The target is a head-tail adaptor protein from Robiginitomaculaceae.

Target sequence: MIGRMRARVGLYSPETIADDLGGTITSWTFRHAIWAAIKPKAISETRENGRLSVTQTYLVVIRYTSRFPERARLVWNGRILRVVAASDPDTRGERLHLICEEESQ

Starting nanobody, numbered sequentially along the chain: QVQLVESGGGSVQAGGSLRLSCVASGDTSIIKQVGWFRQAPGKEREGVAALIPRYNLFYYADSVKGRFTVSLDNAKNTVYLQMNSLKPEDTALYYCAASGGIYWDDDLEKGMKYWGQGTQVTVSA

Modelled complex:
């Protein structure tokens, strides 16, 4: 399986901050970089308004953490990956498997 | 290539607000990330805030979170830094910068290719 975490990815998650009108806004804010193993998995095709749209899915494996954000985006090699699901498939608490879709489409 | 011009600096009392502007001109279509940096006298330049406009992804230094907001007006090719609840320690020369790549952490400043001349912000007690 994927055993080497050689990719460095930037982790972003949503944050509510005050605006200058006394209210708040939600923004996606950088948290920190993490080491990951990344493997492209699937390409999905969708037609919309007669146009073919393609989505690349990635498996991203990081060290296990109970503190991974509920909503997350990863930045890797200039690509934006939306985290769709997170799991610990062998239940050993060693790795976290992230199913991600590339957003550039 | 890309030219950046800051404006909006000045003097303000602690607790006040100021909005900096950075107008981009030239081949702005190559810009993927913009940011604000500052350098106080005798200190190293530090990242303050950054934005990846296409994906609405933000960075803020811990010292400014909740007080500063970076934004972009695409129609005017202008990046703003709204600075609220200003403190004397925010006194610095503020720079706008831009990159054709995406960077974070220690690489953020090093990745910036285009820089403005800087605009001075002075916050008095």

Every structure and outcome we discuss comes from computation, and none from measurement.

## D106E

Scoring D106E suggests better binding to the target. This CDR3 residue of the binder makes no lasting contact with the target, either as aspartate or as glutamate. The replacement keeps the negative charge and lengthens the side chain by a methylene group, but the contacts don't explain the gain. We carry E106 forward in the running best.

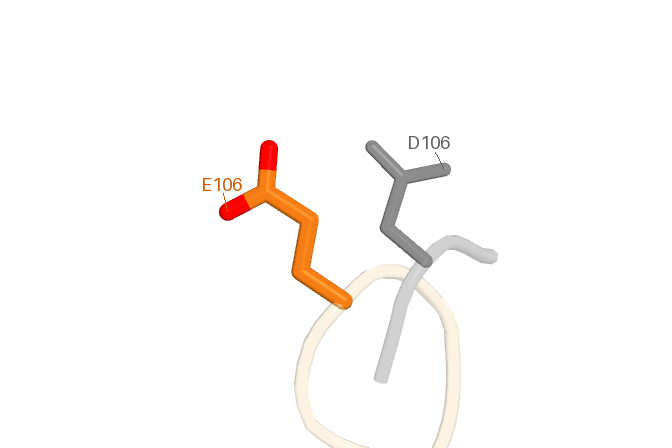
D106E, with the old side chain gray and the new one orange; target residues, blue in these close-ups, are too distant to appear here. Each close-up shows one of several predicted models, with close polar atoms joined by dashes; the text follows the consensus of the predictions, so the two can differ.

## L57V

The predicted binding call for L57V is a large loss. The binder's L57, in CDR2, rests against the target's aromatic Y12 and W28. With valine, the complex can no longer be modelled with confidence. Valine is also hydrophobic, but it is shorter and branches right beside the backbone, so it may fail to reach those rings. Leucine stays.

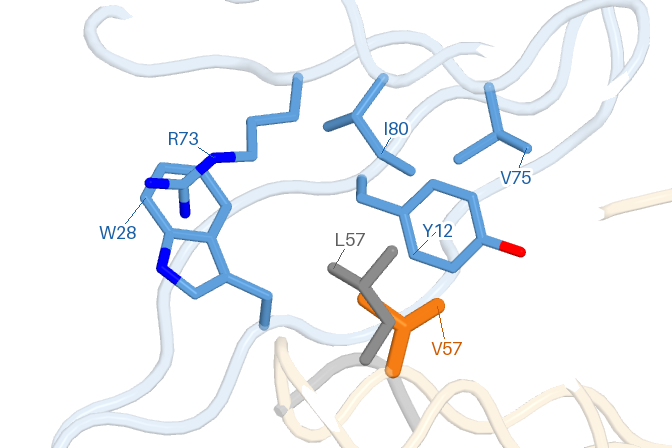
L57V, shown with the target's Y12, W28, R73, V75 and I80.

## L57W

With L57W, predicted affinity for the target falls sharply. We might expect tryptophan to pair well with the target's Y12 and W28, yet no reliable binding arrangement emerges. A plausible reading is that its broad, rigid ring system cannot fit where leucine does. The running best is unchanged.

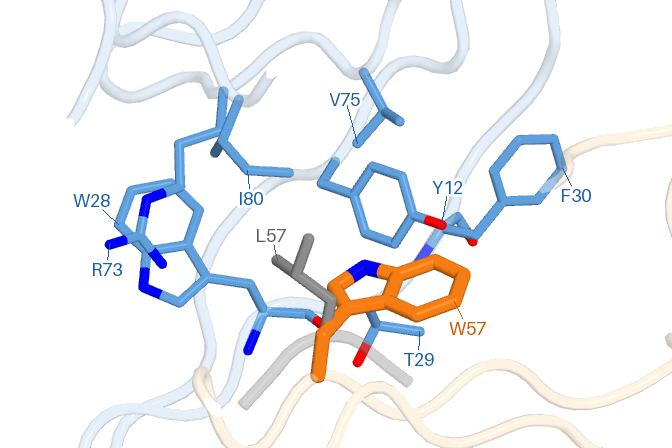
L57W laid onto the earlier design's pose, among the target's Y12, W28, F30, R73, V75 and I80.

## L57I

Scoring L57I suggests much poorer binding. Isoleucine has the same atoms as leucine, with the branch moved closer to the backbone. Even so, the packing against the target's Y12 and W28 gives way to an uncertain model of the complex. Shape, then, seems to matter here beyond size and hydrophobicity, and we keep leucine.

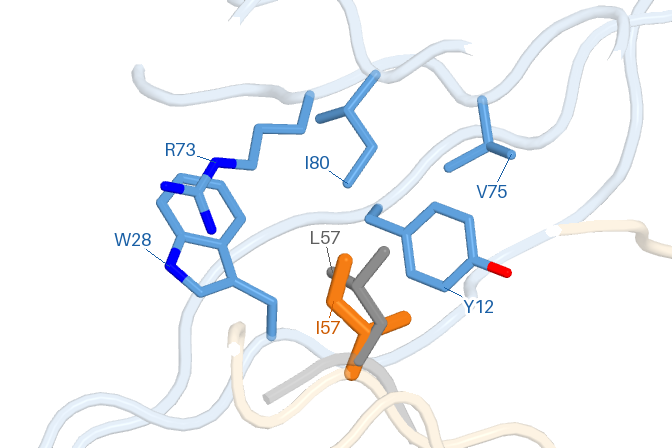
L57I beside the target's Y12, W28, R73, V75 and I80.

## D105Y

For D105Y, the computed call is a large loss. The binder's D105, in CDR3, forms a salt bridge with the target's R8. Tyrosine removes the negative charge and adds a bulky ring, and the variant has no dependable placement on the target. The charge pair may help anchor this loop. Aspartate stays.

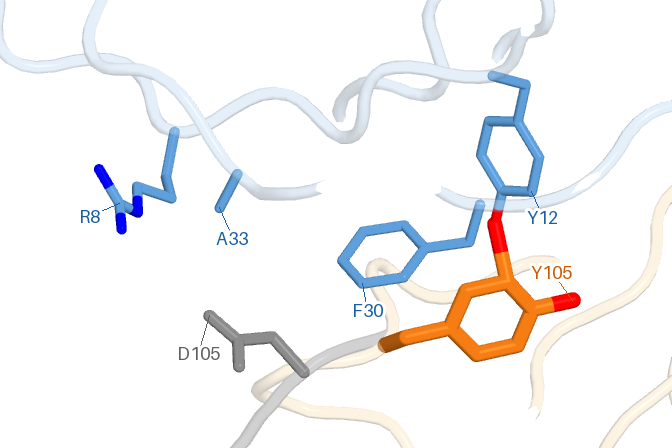
D105Y with the target's R8, Y12, F30 and A33.

## L57F

In the event of L57F, affinity will probably drop steeply. Phenylalanine is smaller than tryptophan, but it too leaves us without a trustworthy complex, where leucine lay against the target's Y12 and W28. Perhaps a flat, stiff ring cannot adapt to this space. We set the variant aside.

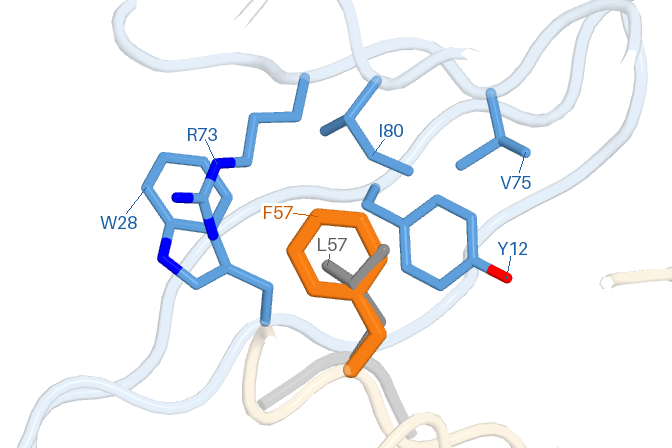
L57F laid onto the earlier design's pose, near the target's Y12, W28, R73, V75 and I80.

## F58I

Scoring F58I suggests much better binding. The binder's F58, in CDR2, touches the target's S27 and makes backbone-to-backbone hydrogen bonds with its W28 and F30, much as neighboring strands do in a sheet. Isoleucine keeps all of this.

The differences lie elsewhere. The binder's N56 now meets the target's S27 and the binder's I102 meets the target's G78, while the binder's Y55 loses its backbone hydrogen bond to the target's R73. A more compact side chain may let the loops settle more closely. The running best now carries D106E+F58I.

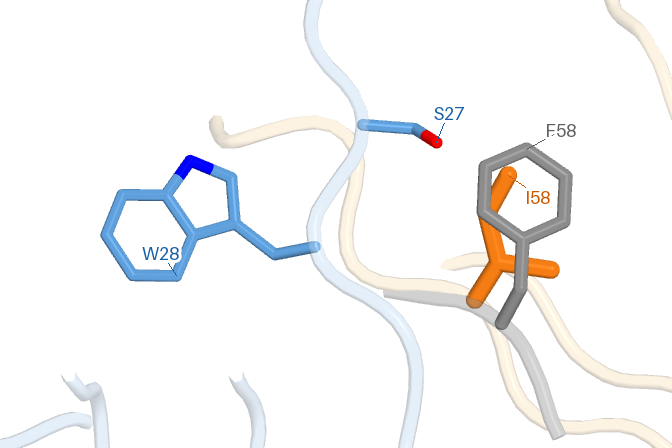
F58I next to the target's S27 and W28.

## R54G

The predicted call for R54G is a heavy loss. The binder's R54, in CDR2, lies against S104 and Q105 at the target's C-terminus, and hydrogen bonds to S104, including its backbone. Glycine has no side chain to offer and holds no stable contact. Arginine's reach and hydrogen bond donors seem well suited to this polar tail, so we keep it.

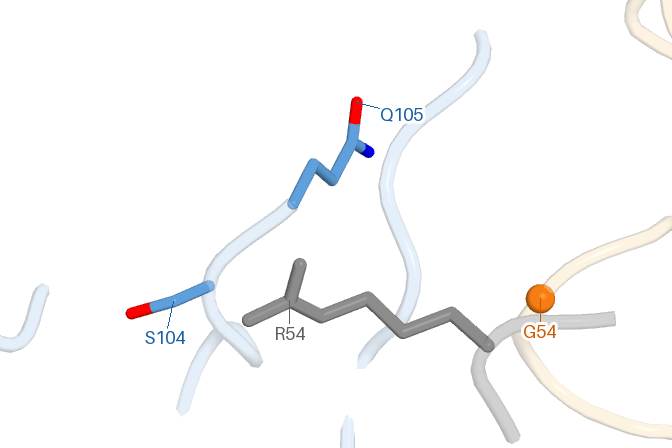
R54G with the target's S104 and Q105.

## D105Y with I58 in place

With D105Y on this background, affinity is expected to decrease. This time we can see what tyrosine does: it leans on the target's F30, and the salt bridge to the target's R8 is gone. Next door, the binder's W104 loses its packing on the target's F30 and V75, and its hydrogen bond to the V75 backbone. The new aromatic contact apparently cannot repay those costs. D105 remains.

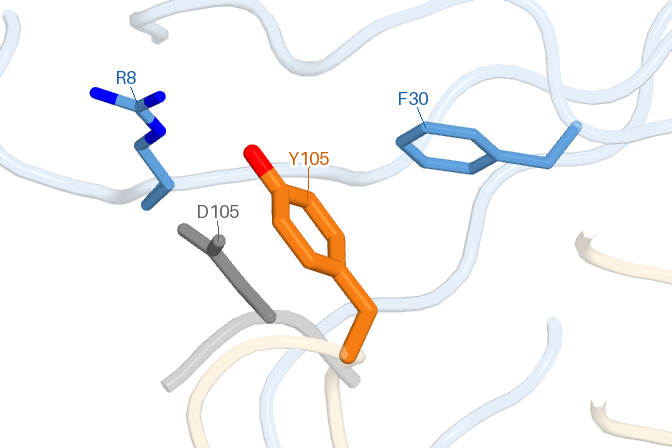
D105Y shown with the target's R8 and F30.

## W104S

Scoring W104S suggests far weaker binding. The binder's W104, in CDR3, spreads across the target's R8, V9, G10, F30, A33 and V75, and hydrogen bonds to the V75 backbone. Serine only grazes G10 and V75. Small residues such as glycine and alanine leave room on a surface for a large ring, and serine presumably leaves that room empty. Tryptophan stays.

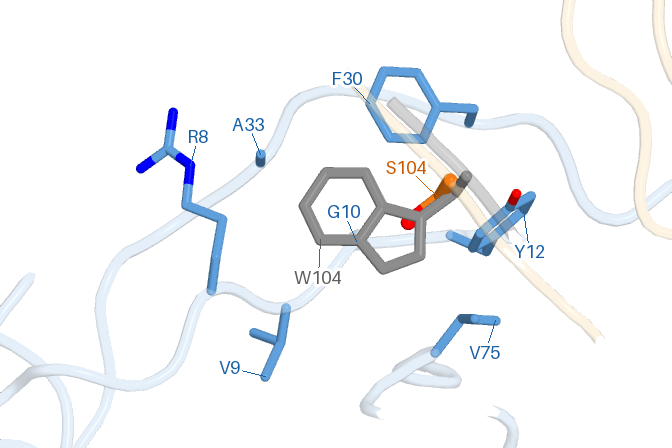
W104S among the target's R8, V9, G10, F30, A33 and V75.

## L57I with I58 in place

The computed call for L57I is again a large loss. Leucine still sits against the target's Y12 and W28, and isoleucine still gives no credible model of the complex. Improving the neighboring position has not made the early branch acceptable, which suggests that the difficulty belongs to position 57 itself. The running best stands.

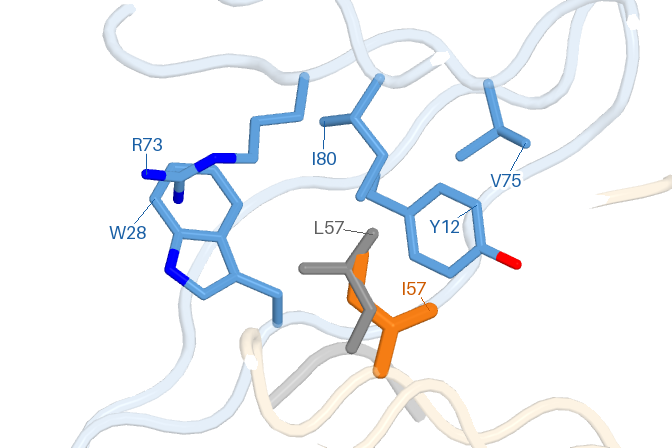
L57I with the target's Y12, W28, R73, V75 and I80 around it.

## L57M

In the event of L57M, affinity will probably increase. Methionine keeps leucine's contacts with the target's Y12 and W28 and extends to its R73 and I80. Elsewhere, the binder's I102 gains contact with the target's V75, while the binder's W104 loses its hydrogen bond to that residue's backbone.

Methionine is hydrophobic, unbranched and flexible, so it may thread into a space that rings and early branches fit poorly. The running best becomes D106E+F58I+L57M.

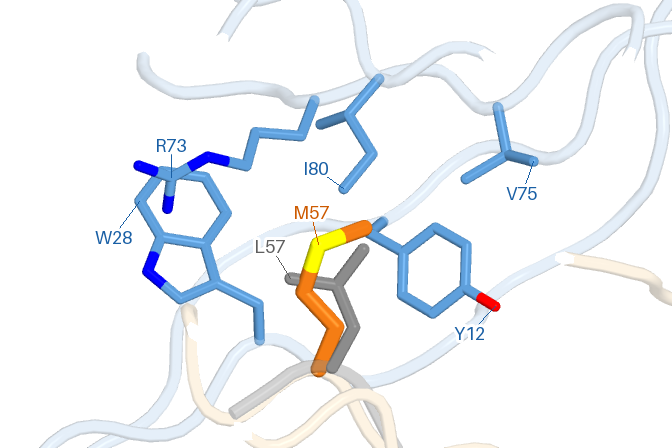
L57M among the target's Y12, W28, R73, V75 and I80.

## M57F

Scoring M57F suggests much poorer binding. Methionine spans the target's Y12, W28, R73 and I80, whereas the phenylalanine variant cannot be placed with any certainty. The ring has now fared badly against both leucine and methionine, which supports the idea that this site needs a slimmer, more pliable side chain. We keep M57.

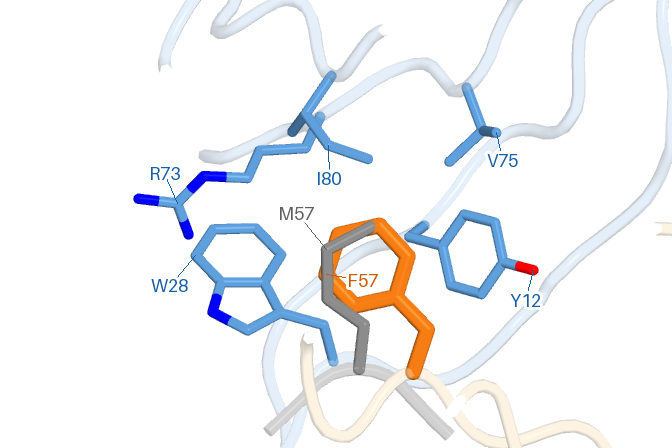
M57F beside the target's Y12, W28, R73, V75 and I80.

## I58S

The predicted binding call for I58S is a loss. Serine retains the backbone pairing with the target's W28 and F30, and even adds a hydrogen bond to the W28 backbone. However, the binder's N56 loses its packing on the target's S27, and the binder's R54 loses its packing on the target's S104. A very small side chain may support the CDR2 loop less well, despite the extra bond. Isoleucine stays.

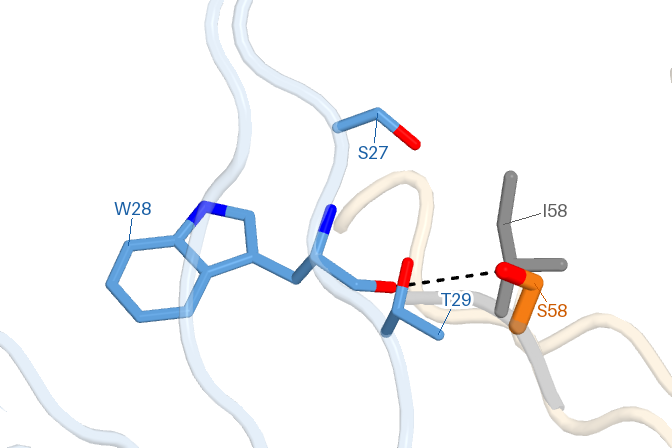
I58S with the target's S27, W28 and T29.

## R54G with M57 in place

With R54G on this background, predicted affinity again falls steeply. Arginine's hydrogen bonds and packing at the target's tail disappear, and the effect spreads. The binder's K32 and I102 lose contact with the target's Q105, and the binder's Y55 stops packing on the target's S104, though it regains its backbone hydrogen bond to the target's R73. We can infer that R54 helps hold the tail where other binder residues reach it. We retain it.

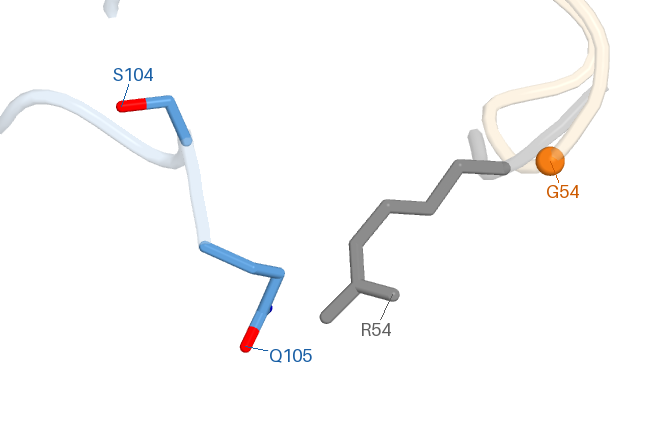
R54G next to the target's S104 and Q105.

## I58L

Scoring I58L suggests essentially unchanged binding. Leucine preserves the backbone pairing with the target's W28 and F30 and touches its S27, and the binder's W104 recovers its hydrogen bond to the target's V75 backbone. Exchanging these isomers was costly at position 57, but here it hardly matters, probably because position 58 binds mainly through its backbone. With no clear gain, we stay with I58.

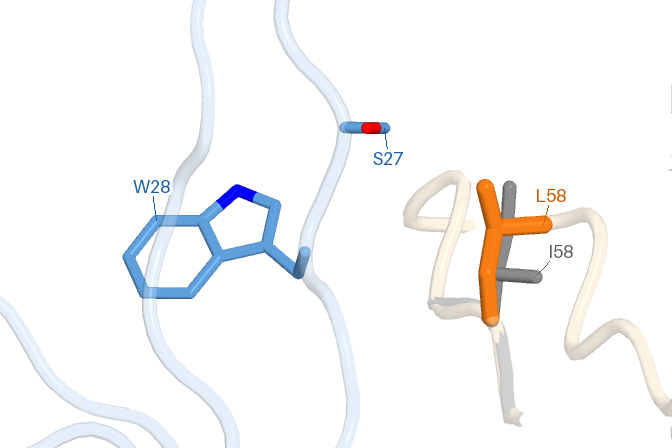
I58L beside the target's S27 and W28.

## M57S

For M57S, the computed call is a large loss. Serine is short and polar, unlikely to cover the target's Y12, W28, R73 and I80 as methionine does, and the resulting complex is too uncertain to interpret. Avoiding bulk is apparently not enough, and the site seems to need filling with nonpolar atoms. Methionine stays.

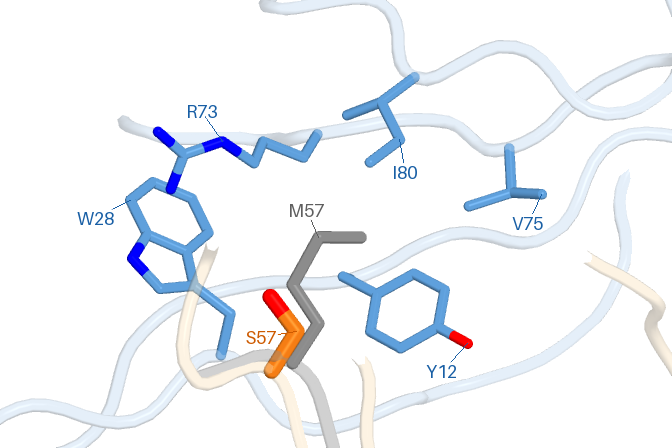
M57S laid onto the earlier design's pose, with the target's Y12, W28, R73, V75 and I80.

## I58H

In the event of I58H, affinity will probably stay about where it is. Histidine keeps the backbone pairing with the target's W28 and F30 and adds a hydrogen bond to its S27. The binder's W104 also regains its bond to the target's V75 backbone. So a modest polar ring is tolerated here, though the added bonds bring no clear benefit. The running best keeps I58.

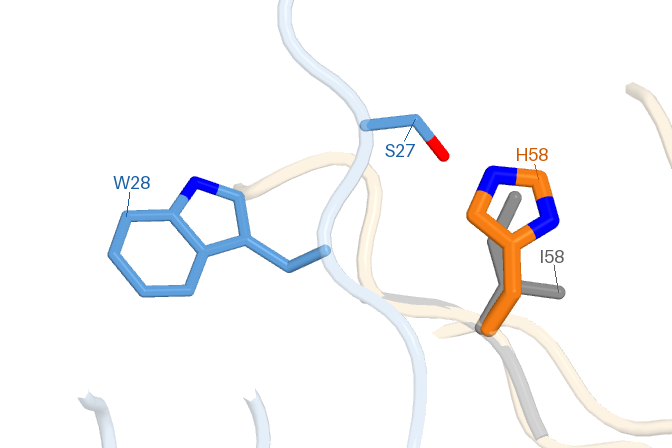
I58H with the target's S27 and W28.

## M57W

Scoring M57W suggests far weaker binding. In place of methionine's fit against the target's Y12, W28, R73 and I80, we get no convincing arrangement of the complex. As when it replaced leucine, tryptophan is probably too broad and rigid for the site, and we do not carry it forward.

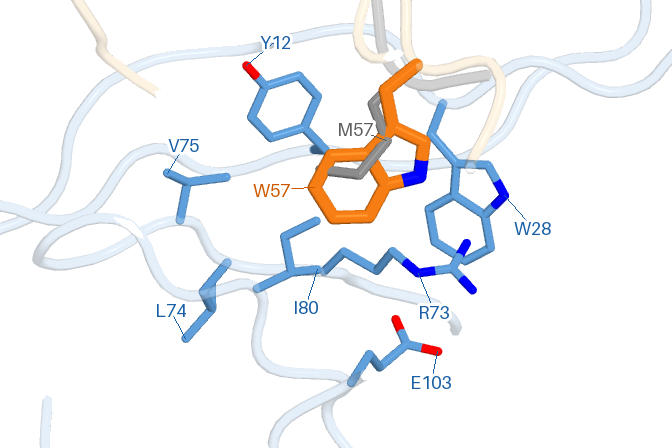
M57W laid onto the earlier design's pose, among the target's Y12, W28, R73, V75, I80 and E103.

## The overall best

The best design carries D106E+F58I+L57M. It is predicted to bind far better than the starting nanobody, and its interface is modelled with confidence.

Final sequence: QVQLVESGGGSVQAGGSLRLSCVASGDTSIIKQVGWFRQAPGKEREGVAALIPRYNMIYYADSVKGRFTVSLDNAKNTVYLQMNSLKPEDTALYYCAASGGIYWDEDLEKGMKYWGQGTQVTVSA

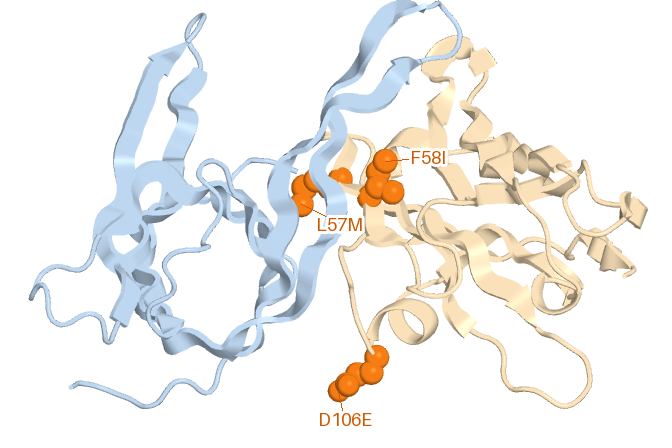
The final complex, with the target pale blue, the binder pale orange and the side chains that differ from the start as orange spheres.

## What this target wants

The predictions favor a binder that pairs its CDR2 backbone with the target's strand at W28 and F30, through N56 and I58. At binder position 58 they favor a medium-sized side chain: isoleucine, leucine and histidine do about equally well, while serine and phenylalanine fall behind.

Binder position 57 is much more selective. Against the target's Y12, W28, R73 and I80, the predictions favor a flexible, hydrophobic side chain, with methionine ahead of leucine. Avoid the aromatic rings of phenylalanine and tryptophan, the early branches of valine and isoleucine, and small, polar serine.

Around that core, the predictions favor keeping the binder's R54 for hydrogen bonds to the target's tail, its large W104 ring over the patch around the target's G10 and V75, and its negatively charged D105 opposite the target's R8. Avoid shrinking R54 or W104, or trading the salt bridge for tyrosine. Glutamate is preferred at binder position 106, for reasons the contacts leave open. The binder's K32, Y55, Y59 and I102 also touch the target, but they were never varied, so their ideal side chains remain unknown.